# Side-chain swaps in a minibinder against a CopG domain protein

The target is a ribbon-helix-helix CopG domain-containing protein from Alphaproteobacteria.

Target sequence: MSKAADPAEKNRLYRARLRAKGGEEVLFQLPRETVELIDELKQRHGLRSRSQALLQLIEHGRATAQQMT

Starting minibinder: SNPFSPAAFEALASRLVAHIIVQAVLNGNDDIFRIFFQAYSQNIRVLELLIAGLEERLKTADGEKAKRIRKYIRLVRESLREVRRRLQ

Predicted complex (target, then binder):
Amino acid sequence: MSKAADPAEKNRLYRARLRAKGGEEVLFQLPRETVELIDELKQRHGLRSRSQALLQLIEHGRATAQQMT
Amino acid sequence: SNPFSPAAFEALASRLVAHIIVQAVLNGNDDIFRIFFQAYSQNIRVLELLIAGLEERLKTADGEKAKRIRKYIRLVRESLREVRRRLQ
């Protein structure tokens, strides 16, 4: 029988919950220098994850583009 | 002087976005490219950095990767010309 502590099962459940909320996990390899820039952005905004930093970066660009029109 | 001034933040964001988009082009990750390029396609500095980054990577690319890089350089150059035209 499956055990509650099975890491593979926990990952499957995590991905299922993410998709139910309209999210998707994306794998993206980046050079170390780029990751260091992400971490600097994360620290500036007091965020807990690199994913949140990237979402902030996307939103910043969208907001700035609206100001141009 | 504020070490996290708006200008310092924009310089950081521009560099970071250009790096991300270049990697997306090299990796063939069209979803990542679309997300970041749509957000920054009107940002002249990002477009300039992106063209420079793609041209540098083209120097060592061949085959299908080179064709992909050249395609994206053309697309980004068109976007840059359009943005510059609107601001004149």

Every structure here, and every verdict on whether a swap helps, harms or leaves binding alone, is computed rather than measured.

## Round 1: Phe4Leu

With Phe4Leu, the design is predicted to bind far better. In the binder's N-terminal loop, Phe4 rests against target Arg44. Leucine keeps that contact, reaches target His45 and hydrogen-bonds to it through the backbone, while binder Asn2 gains a backbone hydrogen bond to Arg44. The smaller side chain may let the loop settle closer to the end of this target helix. This variant becomes the parent, the design on which further swaps are made.

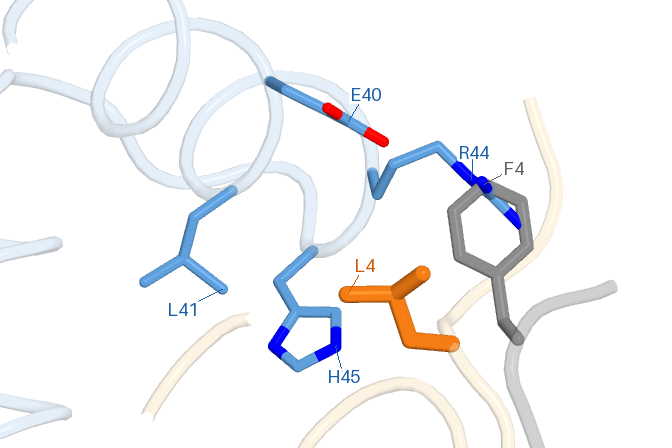
Phe4Leu, with the old side chain in gray, the new one in orange, and target Glu40, Leu41, Arg44 and His45 in blue. These views use one predicted model apiece and draw its polar contacts as dashes; the text goes by what most predictions agree on, which may be fewer bonds.

## Round 2: Ala24Phe

Ala24Phe sends computed binding sharply down. Alanine, in binder helix 1, has no lasting contact with the target, whereas the new ring meets target Phe28. An added aromatic contact looks attractive, so the contacts do not explain the loss; perhaps the bulk is hard to accommodate. The parent keeps alanine.

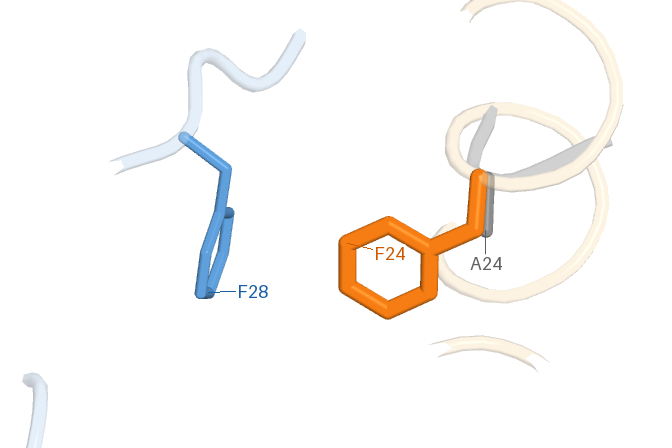
Ala24Phe beside target Phe28.

## Round 3: Leu4Glu and Phe9Met

Together, Leu4Glu and Phe9Met make the design much less likely to bind, by the model. Glutamate lets go of target Arg44 and His45, despite a charge that could complement arginine, and the loop's backbone hydrogen bonds disappear. In binder helix 1, Phe9 lies among target Leu41, His45, Leu57 and His60, but methionine retains only His45. Either swap could be responsible, and neither is kept.

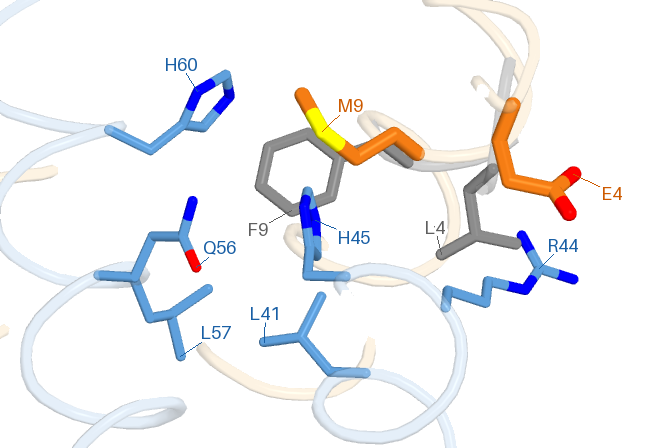
Leu4Glu and Phe9Met near target Leu41, Arg44, His45, Leu57 and His60.

## Round 4: Ala39Trp and Gln42Val

The modelled interface deteriorates with Ala39Trp and Gln42Val. Ala39, in binder helix 2, sits against target Gly61, and tryptophan extends to Arg62 as well. In the following binder loop, valine replaces a glancing touch on target Met68 with packing against Ala65 and Met68. The added contacts do not account for the decline, and the two effects cannot be separated. The parent stands.

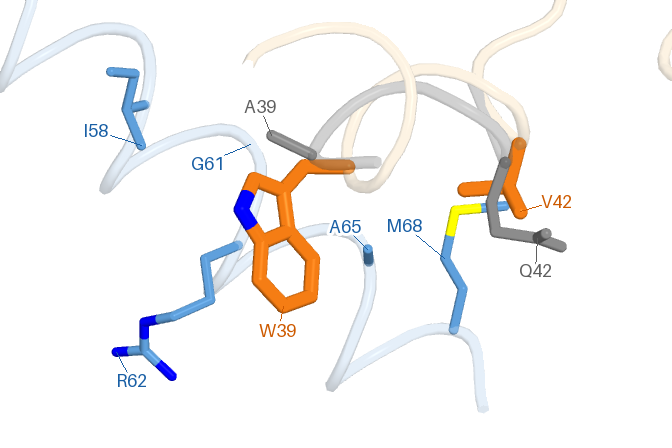
Ala39Trp and Gln42Val with target Gly61, Arg62, Ala65 and Met68.

## Round 5: Ala39Leu

Ala39Leu alone is predicted to bind far worse. Where alanine fits against target Gly61, leucine leaves the model unable to place the binder reliably. Glycine lets a neighbouring helix approach closely, which probably favors a small partner. Size is not a simple ranking, though, since the larger tryptophan costs less when accompanied by Gln42Val. Alanine stays.

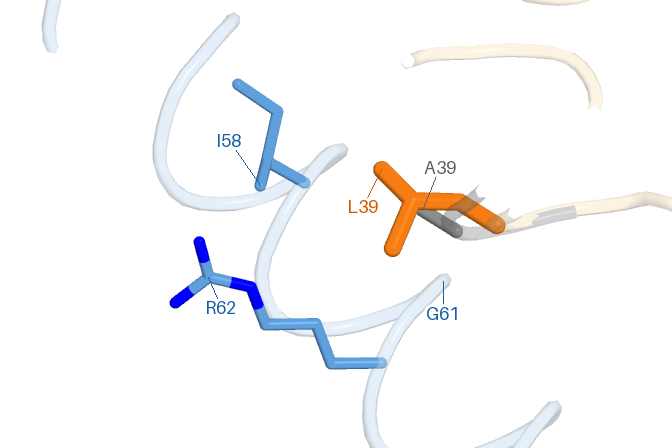
Ala39Leu opposite target Ile58, Gly61 and Arg62.

## Round 6: Phe9Gln

Computed binding falls steeply with Phe9Gln. Glutamine holds on to target His45 but gives up Leu41, Leu57 and His60. Nearby contacts also shift: the binder's N-terminal loop loses its backbone hydrogen bonds, and binder Leu12 leaves target Leu37. A flexible polar chain seems a poor substitute for a ring that covers this patch and may steady its neighbours. The swap is dropped.

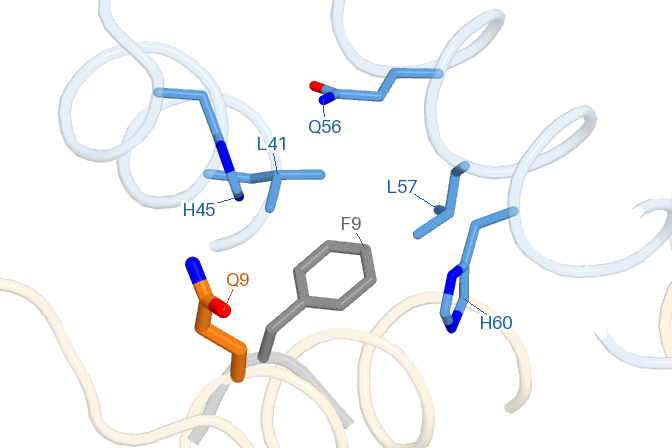
Phe9Gln among target Leu41, His45, Gln56, Leu57 and His60.

## Round 7: Leu16Tyr

Leu16Tyr makes binding far less likely, by the model. Leu16, in binder helix 1, nestles against target Leu37, Ile38 and Leu57. With tyrosine, no dependable bound arrangement emerges, so there are no new contacts to read. A long ring with a hydroxyl is plausibly too large and too polar for this aliphatic patch. The parent is unchanged.

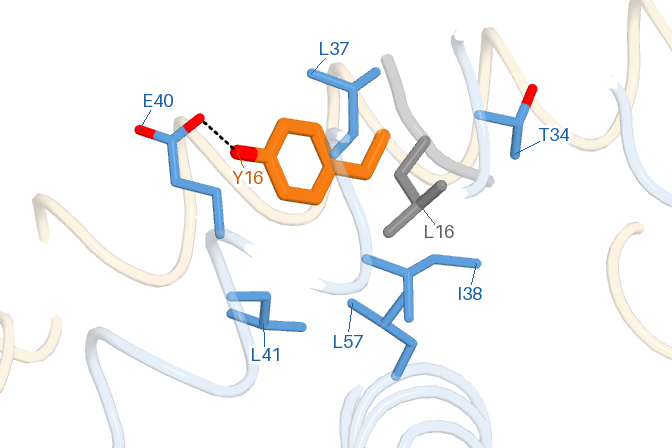
Leu16Tyr facing target Leu37, Ile38, Leu41 and Leu57.

## Round 8: Leu16Ile

Leu16Ile makes binding more likely, by the model. Isoleucine preserves the contacts with target Leu37, Ile38 and Leu57 and adds Leu41, while binder Arg15 now leans on target Leu37. Leucine and isoleucine have the same size but branch at different carbons, so the gain probably comes from shape. Ile16 joins the parent.

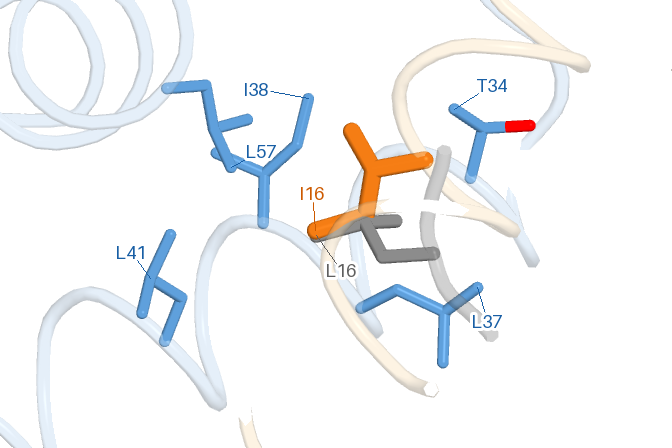
Leu16Ile facing target Leu37, Ile38, Leu41 and Leu57.

## Round 9: His19Thr

After His19Thr, computed binding is about the same. Histidine, in binder helix 1, touches target Glu33 and Thr34 and hydrogen-bonds to the latter. Threonine keeps both the packing and the bond with Thr34, though the Glu33 contact goes and binder Gln23 slips off target Leu30. A small hydroxyl side chain appears sufficient here, but with no advantage, the parent retains histidine.

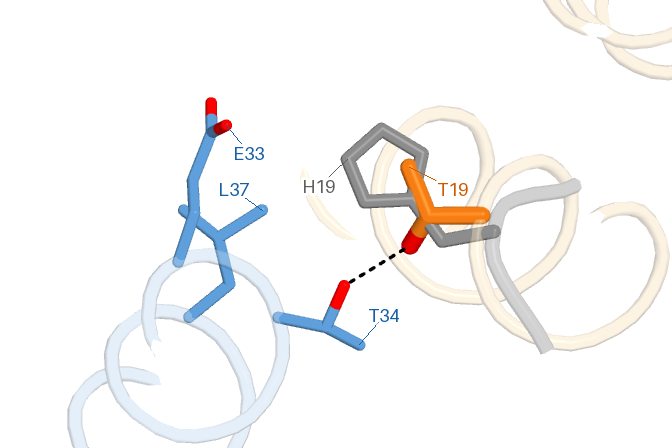
His19Thr next to target Glu33, Thr34 and Leu37.

## Round 10: Leu87Lys

Leu87Lys leaves the modelled interface essentially as it is. This position in binder helix 4 only grazes target Met68 with either side chain, so it is probably too peripheral for the new charge to matter. The swap is not carried forward.

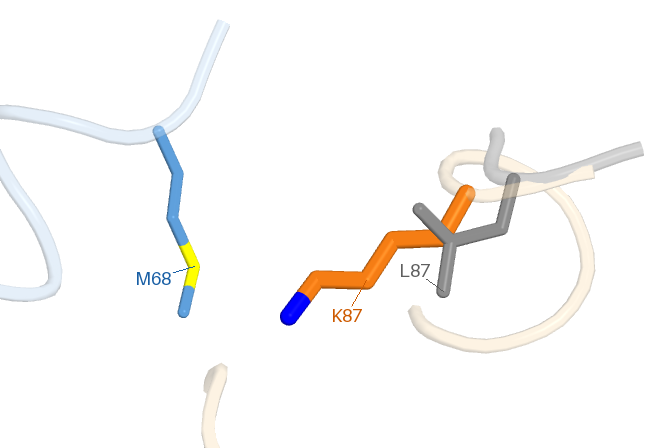
Leu87Lys near target Met68.

## Round 11: Ala13Lys and Phe36Val

The pair Ala13Lys and Phe36Val is predicted to bind much worse. In the parent, Ala13 of helix 1 just brushes target Leu57, and Phe36 of helix 2 lies against target Ile58. The variant has no trustworthy docked structure. Lysine may force a charge into a tight hydrophobic space, or valine may leave a gap, but this round cannot distinguish them. Both are discarded.

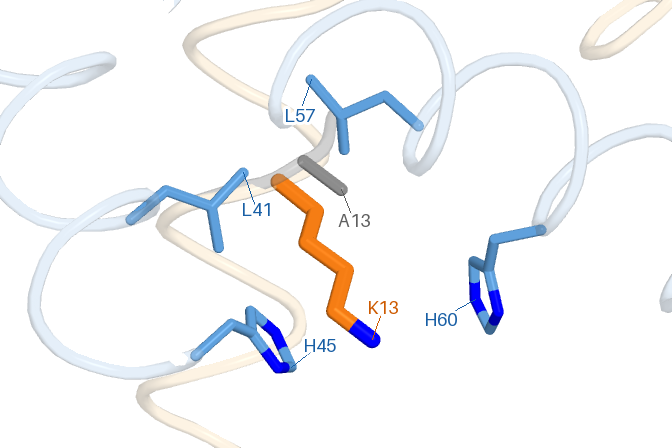
Ala13Lys with target Leu41, His45, Leu57 and His60.

## Round 12: Ile16Gln

With Ile16Gln, the modelled interface deteriorates severely. Isoleucine contacts target Leu37, Ile38, Leu41 and Leu57, whereas the glutamine variant cannot be positioned with any certainty. Burying an amide among hydrocarbons strips away its water without offering replacement hydrogen bonds, which is the likely cost. Isoleucine remains.

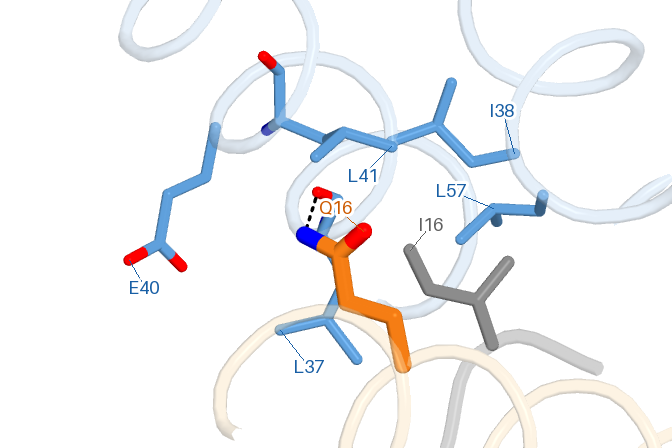
Ile16Gln among target Leu37, Ile38, Leu41 and Leu57.

## Round 13: Phe9Leu and Leu12Ile

Computed binding goes down when Phe9Leu is combined with Leu12Ile. Binder Leu9 reaches target His45 and His60 but misses Leu41 and Leu57. A turn along helix 1, Leu12 lies against target Leu37, Glu40 and Leu41, while isoleucine merely skims the first two. Binder Ile16 also loses target Leu41, and binder Val17 loses target Leu57. Staying hydrophobic is apparently not enough, although neither swap can be blamed alone. The parent stays.

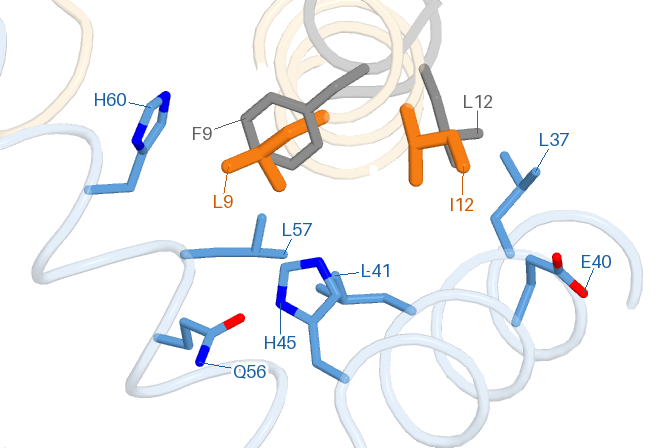
Phe9Leu and Leu12Ile with target Leu37, Glu40, Leu41, His45, Leu57 and His60.

## Round 14: Asn29Val

Asn29Val is predicted to bind about as well as the parent. In the loop between binder helices 1 and 2, asparagine makes no persistent target contact, and valine picks up target Phe28. The extra hydrophobic contact brings no evident benefit, so asparagine is retained.

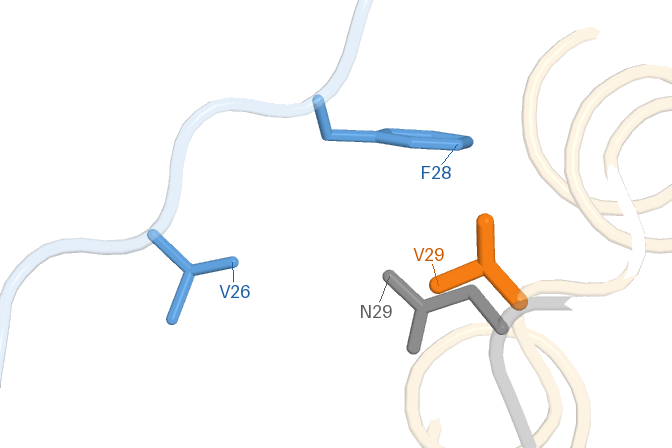
Asn29Val beside target Val26 and Phe28.

## Round 15: Phe9Tyr and Ile35Leu

The modelled interface improves with Phe9Tyr and Ile35Leu. Tyrosine keeps a ring against target Leu41, His45 and His60, and trades Leu57 for packing and a hydrogen bond with Gln56. In binder helix 2, Ile35 rests on target Ile58, whereas leucine only lightly meets Leu18, Ile58 and Arg62. The hydrogen bond is a tempting explanation, but this round alone cannot assign credit. Both swaps enter the parent.

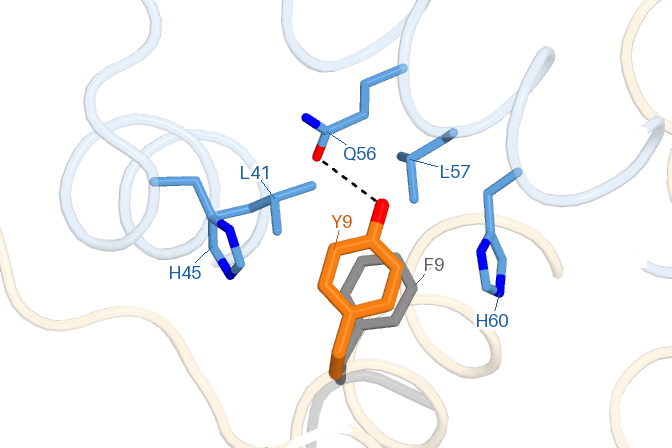
Phe9Tyr among target Leu41, His45, Gln56, Leu57 and His60.

## Round 16: Leu35Ile

Computed binding holds roughly steady with the reversal Leu35Ile. Isoleucine replaces leucine's light touches with firmer contact on target Leu18 and Ile58, to no clear effect. Since the design fares similarly with either residue, the previous gain most likely belongs to Phe9Tyr. The parent keeps Leu35.

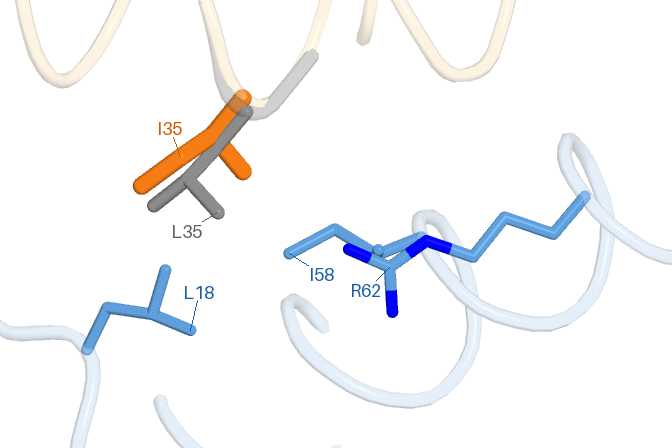
Leu35Ile near target Leu18, Ile58 and Arg62.

## Round 17: Ile21Leu and Ser79Gln

With Ile21Leu and Ser79Gln, the design is about as likely to bind as before, by the model. These positions, in binder helices 1 and 4, have no sustained contact with the target before or after, which fits the neutral result. Neither swap is adopted.

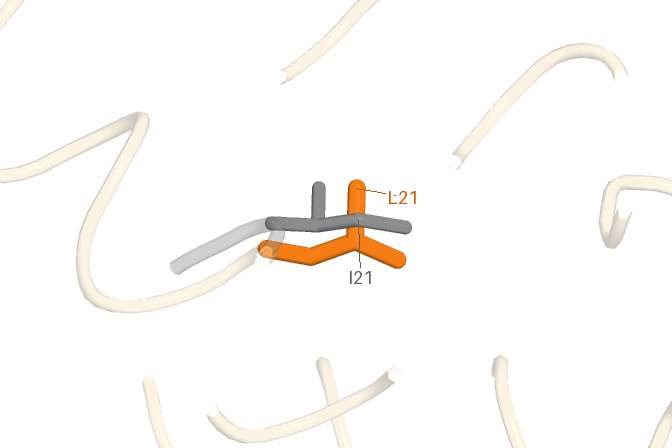
Ile21Leu, with no target residue close enough to be drawn.

## The resulting design

The best design overall is the parent established in round 15. It carries Phe4Leu, Phe9Tyr, Leu16Ile and Ile35Leu, has a confidently modelled interface, and is predicted to bind far better than the start.

Final sequence: SNPLSPAAYEALASRIVAHIIVQAVLNGNDDIFRLFFQAYSQNIRVLELLIAGLEERLKTADGEKAKRIRKYIRLVRESLREVRRRLQ

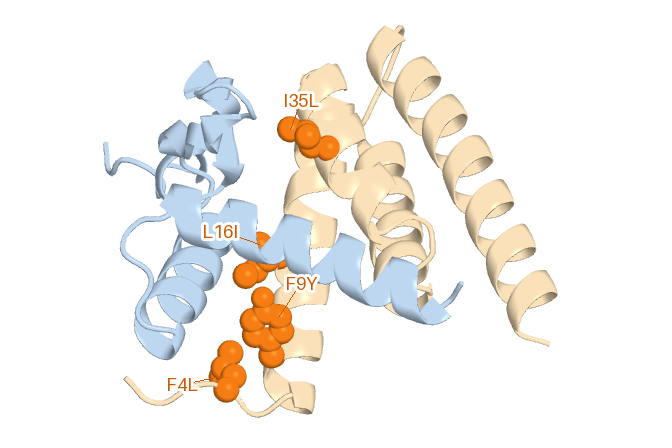
The whole final complex, with the target in pale blue, the binder in pale orange and the side chains that differ from the start as orange spheres.

## What this target wants from a binder

The predictions favor a helix fitted closely to the hydrophobic surface formed by target Leu37, Ile38, Leu41 and Leu57. Binder position 16 does best with a medium-sized aliphatic side chain, isoleucine ahead of leucine, and poorly with tyrosine or glutamine. Position 9 favors an aromatic ring, especially tyrosine, which can also hydrogen-bond to target Gln56. At binder position 4, leucine is preferred, probably because it lets the loop backbone bond to target Arg44 and His45.

Around these, binder Leu12 and Phe36 supply hydrophobic packing, though each is changed only alongside another swap. Histidine or threonine at position 19 can hydrogen-bond to target Thr34, and alanine is favored at position 39, opposite target Gly61. The final model also has binder Glu10 hydrogen-bonded to target His60, and binder Tyr40 to the backbone of target Leu57 and Gly61, but no swap tests their importance.

The predictions argue against extra bulk at binder positions 24 and 39, and against flexible polar side chains at 9 and 16. They also show little reward for simply adding contacts, as at positions 29 and 35. What they favor is a modest adjustment of shape or hydrogen bonding where the binder already meets the target.